User: A proline set within a helix, among nonpolar neighbors, marks this site on a ribosomal subunit interface protein from Candidatus Doudnabacteria. The binder is a nanobody, and both chains are numbered sequentially, without antibody numbering.

Target sequence: MNITIKTTNFKLTNAIREYVENKLKSLYRHSGKLQIARIELEFLETKHTGEKYRAEATVDAPHAVYRAESTMTDLYASIDTLIPKIVTQIEKNKEKSVSKNRKAQRELKAQQ

Starting nanobody: EVQLVESGGGLVQAGGSLRLSCVASGITISGETLAWYRQPPGNERDWVATIKPDGTQYADSVKGRFTVSRDNAKNTLYLQMNSLEPEDTATYYCWDSNNLIWGQGTLVTVSS

The predicted pose of the binder on its target:
Amino acid sequence: MNITIKTTNFKLTNAIREYVENKLKSLYRHSGKLQIARIELEFLETKHTGEKYRAEATVDAPHAVYRAESTMTDLYASIDTLIPKIVTQIEKNKEKSVSKNRKAQRELKAQQ
Amino acid sequence: EVQLVESGGGLVQAGGSLRLSCVASGITISGETLAWYRQPPGNERDWVATIKPDGTQYADSVKGRFTVSRDNAKNTLYLQMNSLEPEDTATYYCWDSNNLIWGQGTLVTVSS
Repeated sequence: MNITIKTTNFKLTNAIREYVENKLKSLYRHSGKLQIARIELEFLETKHTGEKYRAEATVDAPHAVYRAESTMTDLYASIDTLIPKIVTQIEKNKEKSVSKNRKAQRELKAQQ
Repeated sequence: EVQLVESGGGLVQAGGSLRLSCVASGITISGETLAWYRQPPGNERDWVATIKPDGTQYADSVKGRFTVSRDNAKNTLYLQMNSLEPEDTATYYCWDSNNLIWGQGTLVTVSS
């Protein structure tokens, strides 16, 4: 899986890069079909919301694109919360594919 | 096989309290990063609380009312919910960040 990381309004350190890469590699164990992961990390500061970090992931698979976003006061917490959101989508996609395959098999059988 | 099983949900009046349990099997929780999420009806799963070996974190909406803890001897994660409000109505899920595993959820309904 190819991983690209873009940061906005703060520096991408080796520690942050390794943390993101390790978290996304753990997804590969959950689904071996993941191809590309694009990660955007952004530091946000406003009078009304204070200091926050936005984390966004876009993960490509052969027939699906998974996207998650989180904004929290801690950068690592924002990264951490992306993972369960993507896992939920992978699990929903797997259930959808199994049902579709069973339906297609029944329809083929009925035509015979 | 790694499993997380939530229990302790139910119907409670506003201002009441509940304690949710998440029993783990197939792993030892003492070193894990564990979290509670909740899914209000018709909405996405939202982060509630995280417990790490070195600390805890809470969503702003539950700070001071909810407490996450673990009992290593029982291999169980807890969520103590006090001063419950109708907006706390949701299915509550536990999450293991190390193994990327969701529990099946327990429903909490808070009536006014």

How do they meet?

Advisor: All structures and outcomes here come from computer prediction, and none is measured. That proline, the target's Pro84, lies against the nanobody's framework residues Tyr37 and Trp102. In CDR3, Trp95 covers the target's Ile83, Pro84 and Val87, while Leu100 meets Ser26, Leu27 and Ile83. Framework Trp47 rests on the target's Met72 and Thr81. Each trial is compared with the parent sequence, the best design up to that point.

User: What does S97T do in the nanobody's CDR3?

Advisor: Computed binding goes down, so the parent sequence stays. Ser97 only grazes the target's Lys23, and with threonine the complex cannot be modelled reliably. The added methyl group may be awkward here, though so faint a contact explains little.

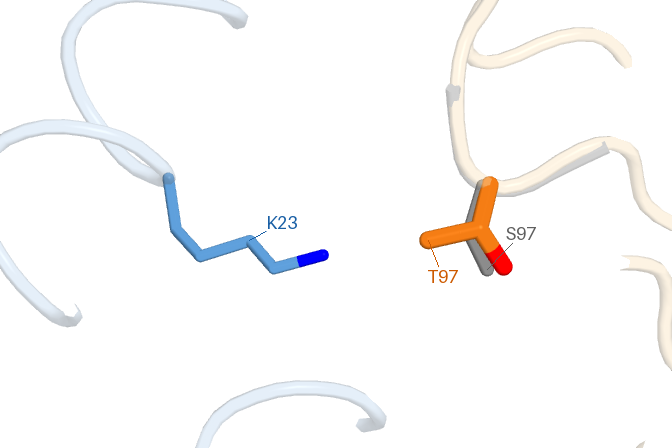
S97T beside the target's Lys23, with the old side chain gray, the new one orange and target residues blue. Dashes in these pictures mark polar contacts in a single prediction; the text goes by what most predictions agree on, which may be fewer bonds.

User: And W95F, in the same loop?

Advisor: That is a large predicted loss. Tryptophan spans the target's Ile83, Pro84 and Val87, whereas the phenylalanine variant finds no dependable placement. A single ring may cover too little of this nonpolar patch.

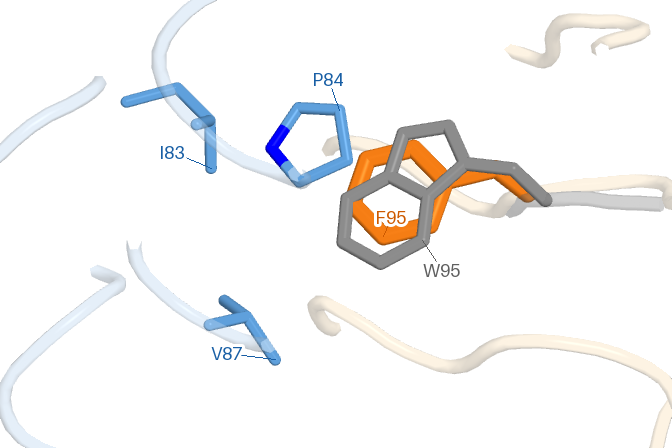
W95F with the target's Ile83, Pro84 and Val87.

User: What about W95Y, S97T, N98R and L100P together?

Advisor: Predicted affinity falls sharply. The set replaces the nonpolar contacts of Trp95 and Leu100, and no trustworthy complex emerges. Arginine at 98 could be repelled by the target's Arg29, which Asn98 brushes, and proline could distort the loop, but no one mutation can be blamed.

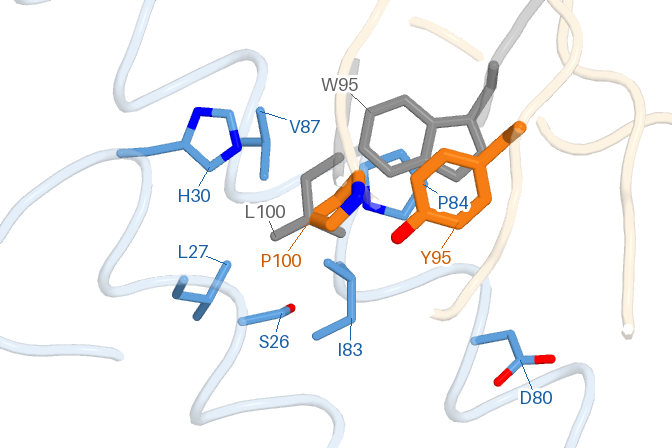
L100P and W95Y near the target's Ser26, Leu27, Ile83, Pro84 and Val87.

User: How does W95Y fare alone?

Advisor: Computed binding goes down steeply, so this mutation is damaging even without the others. The placement over the target's Ile83, Pro84 and Val87 becomes uncertain, suggesting that a hydroxyl cannot make up for tryptophan's broader ring system.

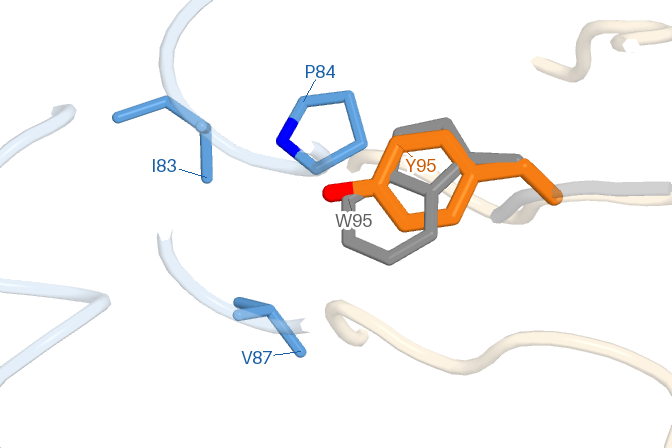
W95Y laid onto the earlier design's pose, by the target's Ile83, Pro84 and Val87.

User: What happens with L100F?

Advisor: Predicted affinity is essentially unchanged. Phenylalanine keeps leucine's contacts with the target's Ser26, Leu27 and Ile83 and also reaches His30. There seems to be room for a larger nonpolar group, but no reward for it, and Leu100 stays.

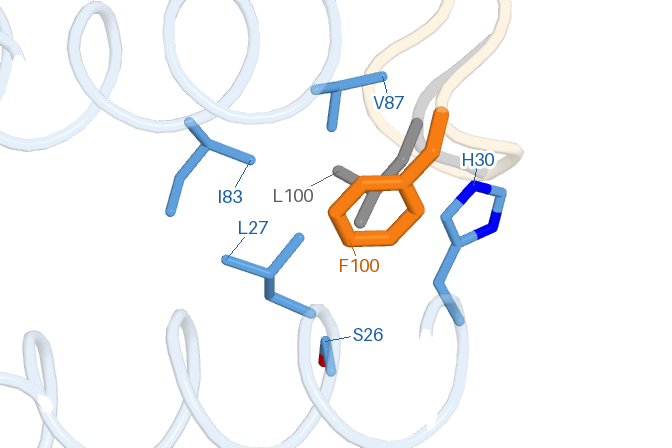
L100F among the target's Ser26, Leu27, His30, Ile83 and Val87.

User: And S97N?

Advisor: Computed binding holds about level, so the mutation is not kept. Where serine skims the target's Lys23, asparagine forms a backbone hydrogen bond with it, and also touches and hydrogen-bonds to Asp80. The nanobody's Asn99 gains a backbone hydrogen bond with the target's Arg29. These bonds may only repay the cost of taking polar groups out of water.

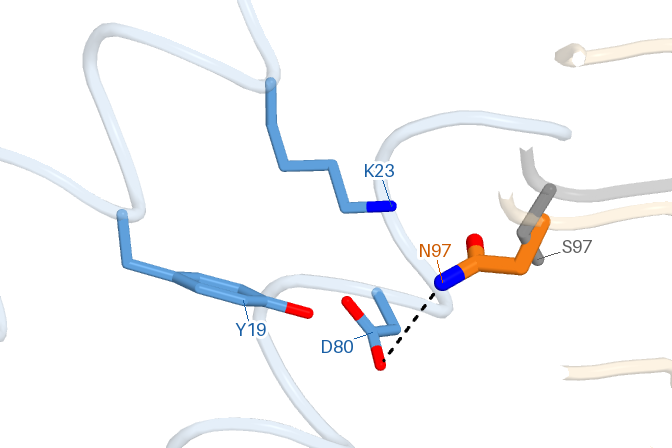
S97N with the target's Tyr19, Lys23 and Asp80.

User: What does S97W give?

Advisor: It gives a predicted loss. Serine's light touch on the target's Lys23 gives way to an uncertain complex, perhaps because the bulky indole crowds the loop against the helices.

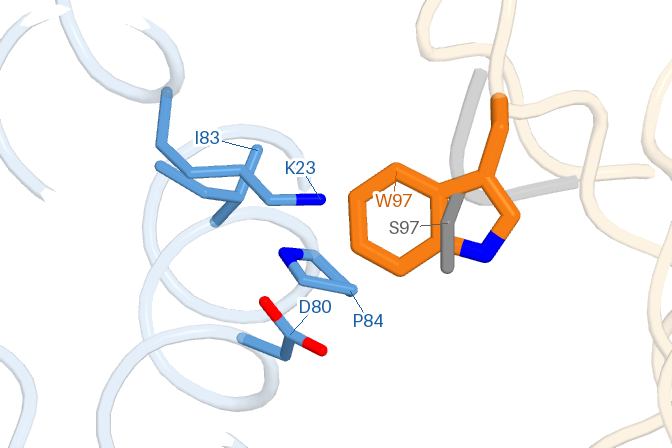
S97W near the target's Lys23, Asp80, Ile83 and Pro84.

User: How about Q57N, in CDR2?

Advisor: Predicted affinity rises, and this becomes the parent sequence. Gln57 brushes the target's Asp74 and Ala77, while the shorter asparagine makes no lasting contact, so its own contacts do not explain the gain.

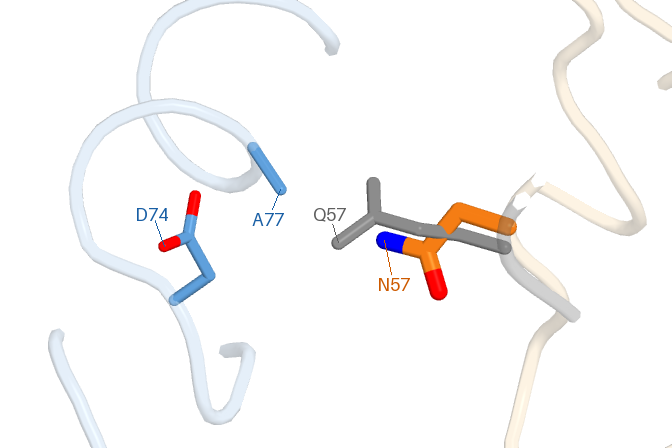
Q57N beside the target's Asp74 and Ala77.

User: What does S97T do with Asn57 in place?

Advisor: The predicted loss is large. Ser97 has no persistent contact in this parent sequence, yet threonine leaves the complex unresolved. Its branched side chain might disturb this arrangement of the loop, although the contacts offer no direct evidence.

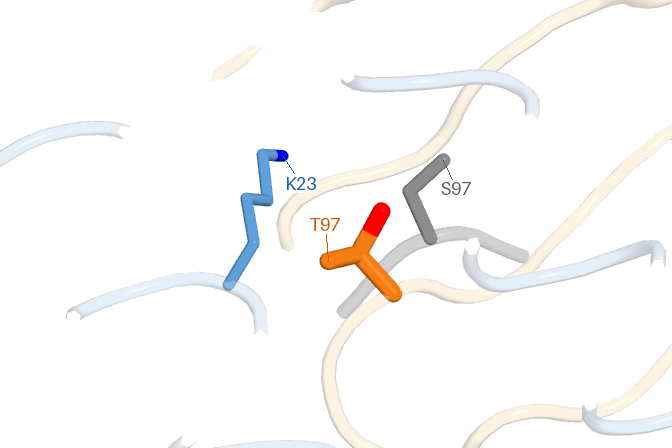
S97T next to the target's Lys23.

User: And W95R?

Advisor: Computed binding goes down heavily, and no credible arrangement replaces tryptophan's hold on the target's Ile83, Pro84 and Val87. Arginine is long, but those side chains offer nothing to balance its charge.

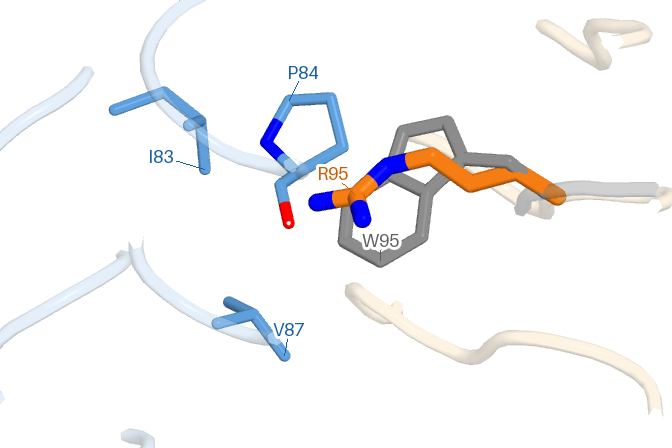
W95R laid onto the earlier design's pose, by the target's Ile83, Pro84 and Val87.

User: What about L100H?

Advisor: Predicted affinity falls a long way. Leu100 now nestles against the target's Ser26, Leu27, His30 and Ile83, and with histidine the docking is unreliable. Since phenylalanine is tolerated in the starting design, polarity is a likelier problem than ring size.

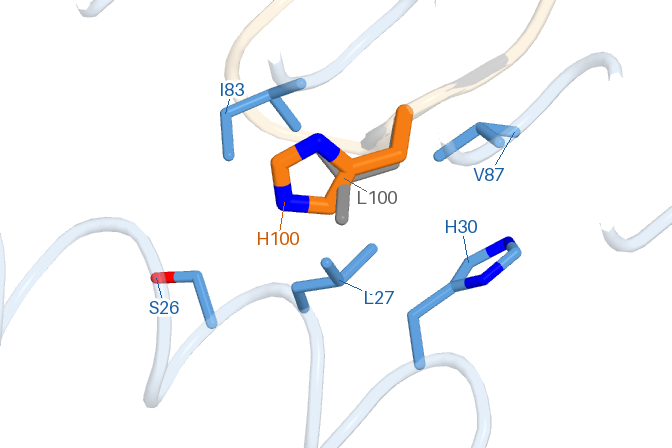
L100H laid onto the earlier design's pose, among the target's Ser26, Leu27, His30, Ile83 and Val87.

User: What follows from E32K in CDR1, T56A and N57Q in CDR2, and S97N?

Advisor: Together they bring a predicted loss. The nanobody's positions 32, 56 and 57 make no stable contact before or after. Asn97 adds hydrogen bonding with the target's Lys23, and Asn99 with Arg29, while Leu100 loses touch with His30. Undoing Q57N may contribute, but this trial cannot separate the causes.

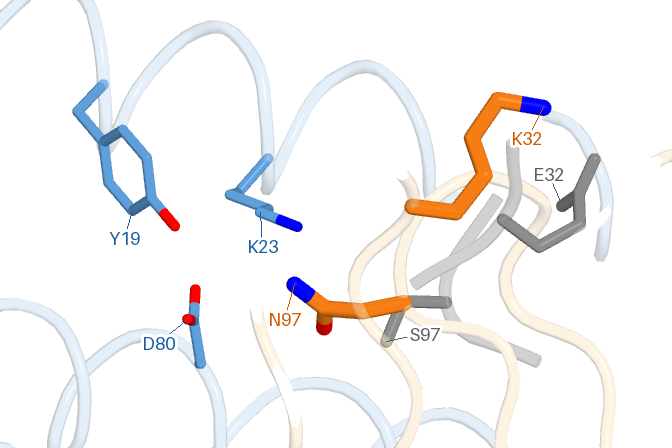
S97N and E32K, shown with the target's Tyr19, Lys23 and Asp80.

User: How does L100Y compare?

Advisor: Computed binding goes down markedly. Leucine's fit against the target's Ser26, Leu27, His30 and Ile83 is replaced by no convincing complex. Tyrosine differs from phenylalanine only by a hydroxyl, which may be too polar or reach too far for this spot.

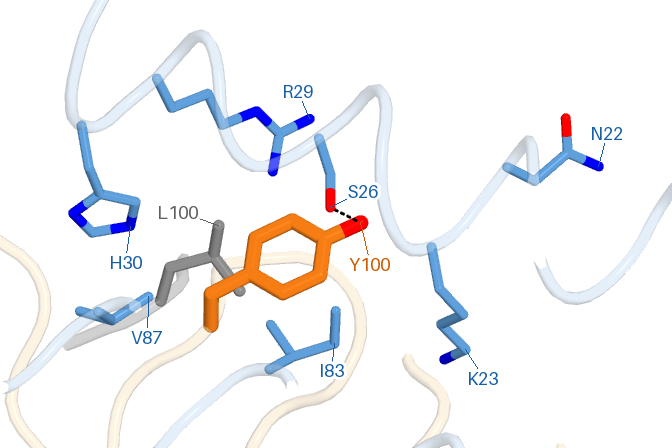
L100Y near the target's Lys23, Ser26, Arg29, His30, Ile83 and Val87.

User: And W95V?

Advisor: A large predicted loss results, with the nanobody's position left in doubt. Valine is nonpolar but probably too short to span the target's Ile83, Pro84 and Val87 as tryptophan does. The parent sequence still carries only Q57N.

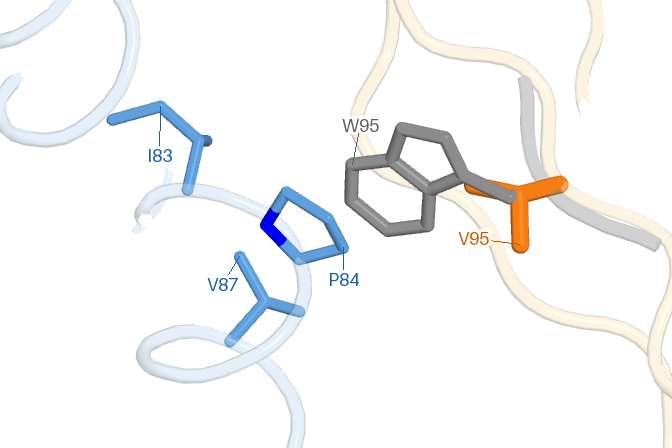
W95V laid onto the earlier design's pose, by the target's Ile83, Pro84 and Val87.

User: What about G55R in CDR2, with S97T, N98D and L100I?

Advisor: Computed binding goes up, and all four mutations enter the parent sequence. The nanobody shifts on the target, and positions 55, 97 and 98, previously without lasting contacts, now reach it. Arg55 grazes the target's Tyr76, and Thr97 rests against Ile83. Asp98 forms a salt bridge with the positively charged Lys23 and a backbone hydrogen bond with Ser26. Ile100 keeps Ser26 and His30 but trades Leu27 and Ile83 for Val87.

Elsewhere, the nanobody's Thr33 and Lys52 gain hydrogen bonds to the target's Lys23 and Tyr19 respectively, Trp47 reaches Ala77, and Trp102 loses its hydrogen bond to Thr88. No single mutation can take the credit. S97T is unfavorable alone, so its fit here probably depends on its new neighbors or the shifted pose.

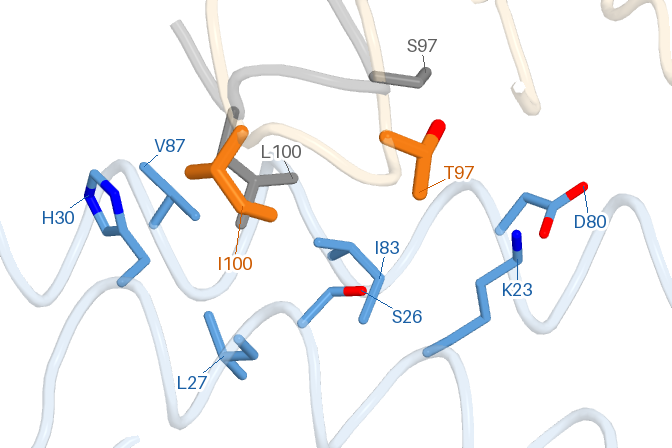
L100I and S97T among the target's Lys23, Ser26, Leu27, His30, Ile83 and Val87.

User: What does K52S do in CDR2?

Advisor: It yields a predicted gain and is kept. Lys52 lies against the target's Tyr19, hydrogen-bonds to it and forms a salt bridge with Asp80. Serine does none of this, but the nanobody's Arg55 takes over the hydrogen bond and the salt bridge. The two positive side chains may have been competing for the same partners, with arginine the better fit.

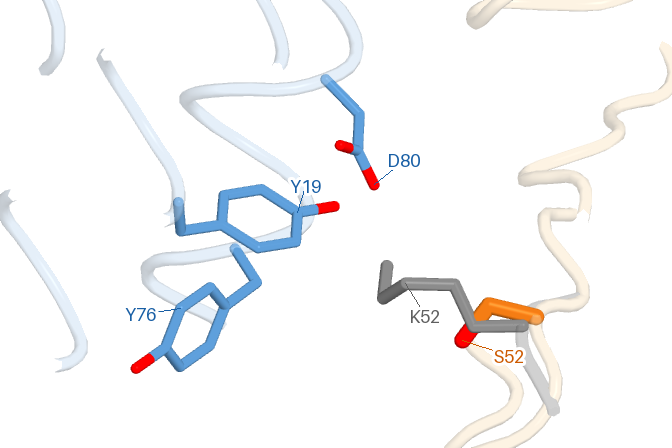
K52S with the target's Tyr19, Tyr76 and Asp80.

User: Which design comes out best overall?

Advisor: The one carrying K52S, G55R, Q57N, S97T, N98D and L100I. Its predicted affinity is far above the start, and its interface is modelled with confidence.

Final nanobody: EVQLVESGGGLVQAGGSLRLSCVASGITISGETLAWYRQPPGNERDWVATISPDRTNYADSVKGRFTVSRDNAKNTLYLQMNSLEPEDTATYYCWDTDNIIWGQGTLVTVSS

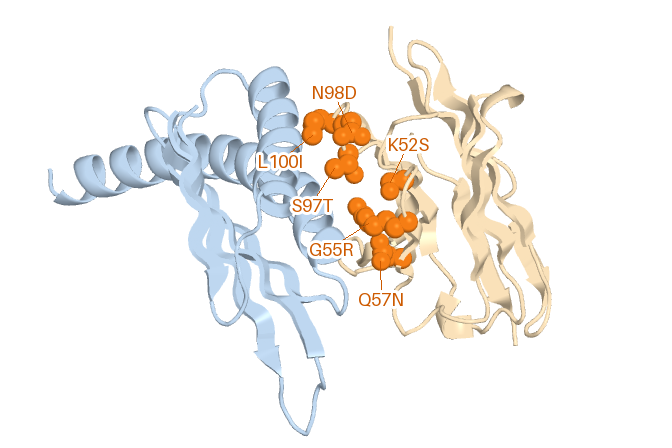
The whole final complex, with the target pale blue, the nanobody pale orange and side chains that differ from the start as orange spheres.

User: What does this target want from a binder?

Advisor: The predictions favor aromatic cover for the target's Pro84, supplied by the nanobody's Tyr37, Trp95 and Trp102, with Trp47 over Met72, Ala77 and Thr81. Only position 95 among these is varied, and it needs tryptophan over phenylalanine, tyrosine, valine or arginine. Position 100 suits a nonpolar side chain, finally isoleucine against the target's His30 and Val87.

Around that core, the favored design pairs opposite charges: the nanobody's Asp98 with the target's Lys23, which Thr33 also hydrogen-bonds, and Arg55 with Asp80, alongside Tyr19 and Tyr76. Short polar residues suit position 52, once Arg55 is present, and position 57, where asparagine ends up against the target's Asp74 and Ala77. Thr97 fits against Lys23 and Ile83, but is favored only with its accompanying mutations.

The predictions argue against replacing Trp95, putting histidine or tyrosine at 100, placing tryptophan at 97, or keeping Lys52 alongside Arg55.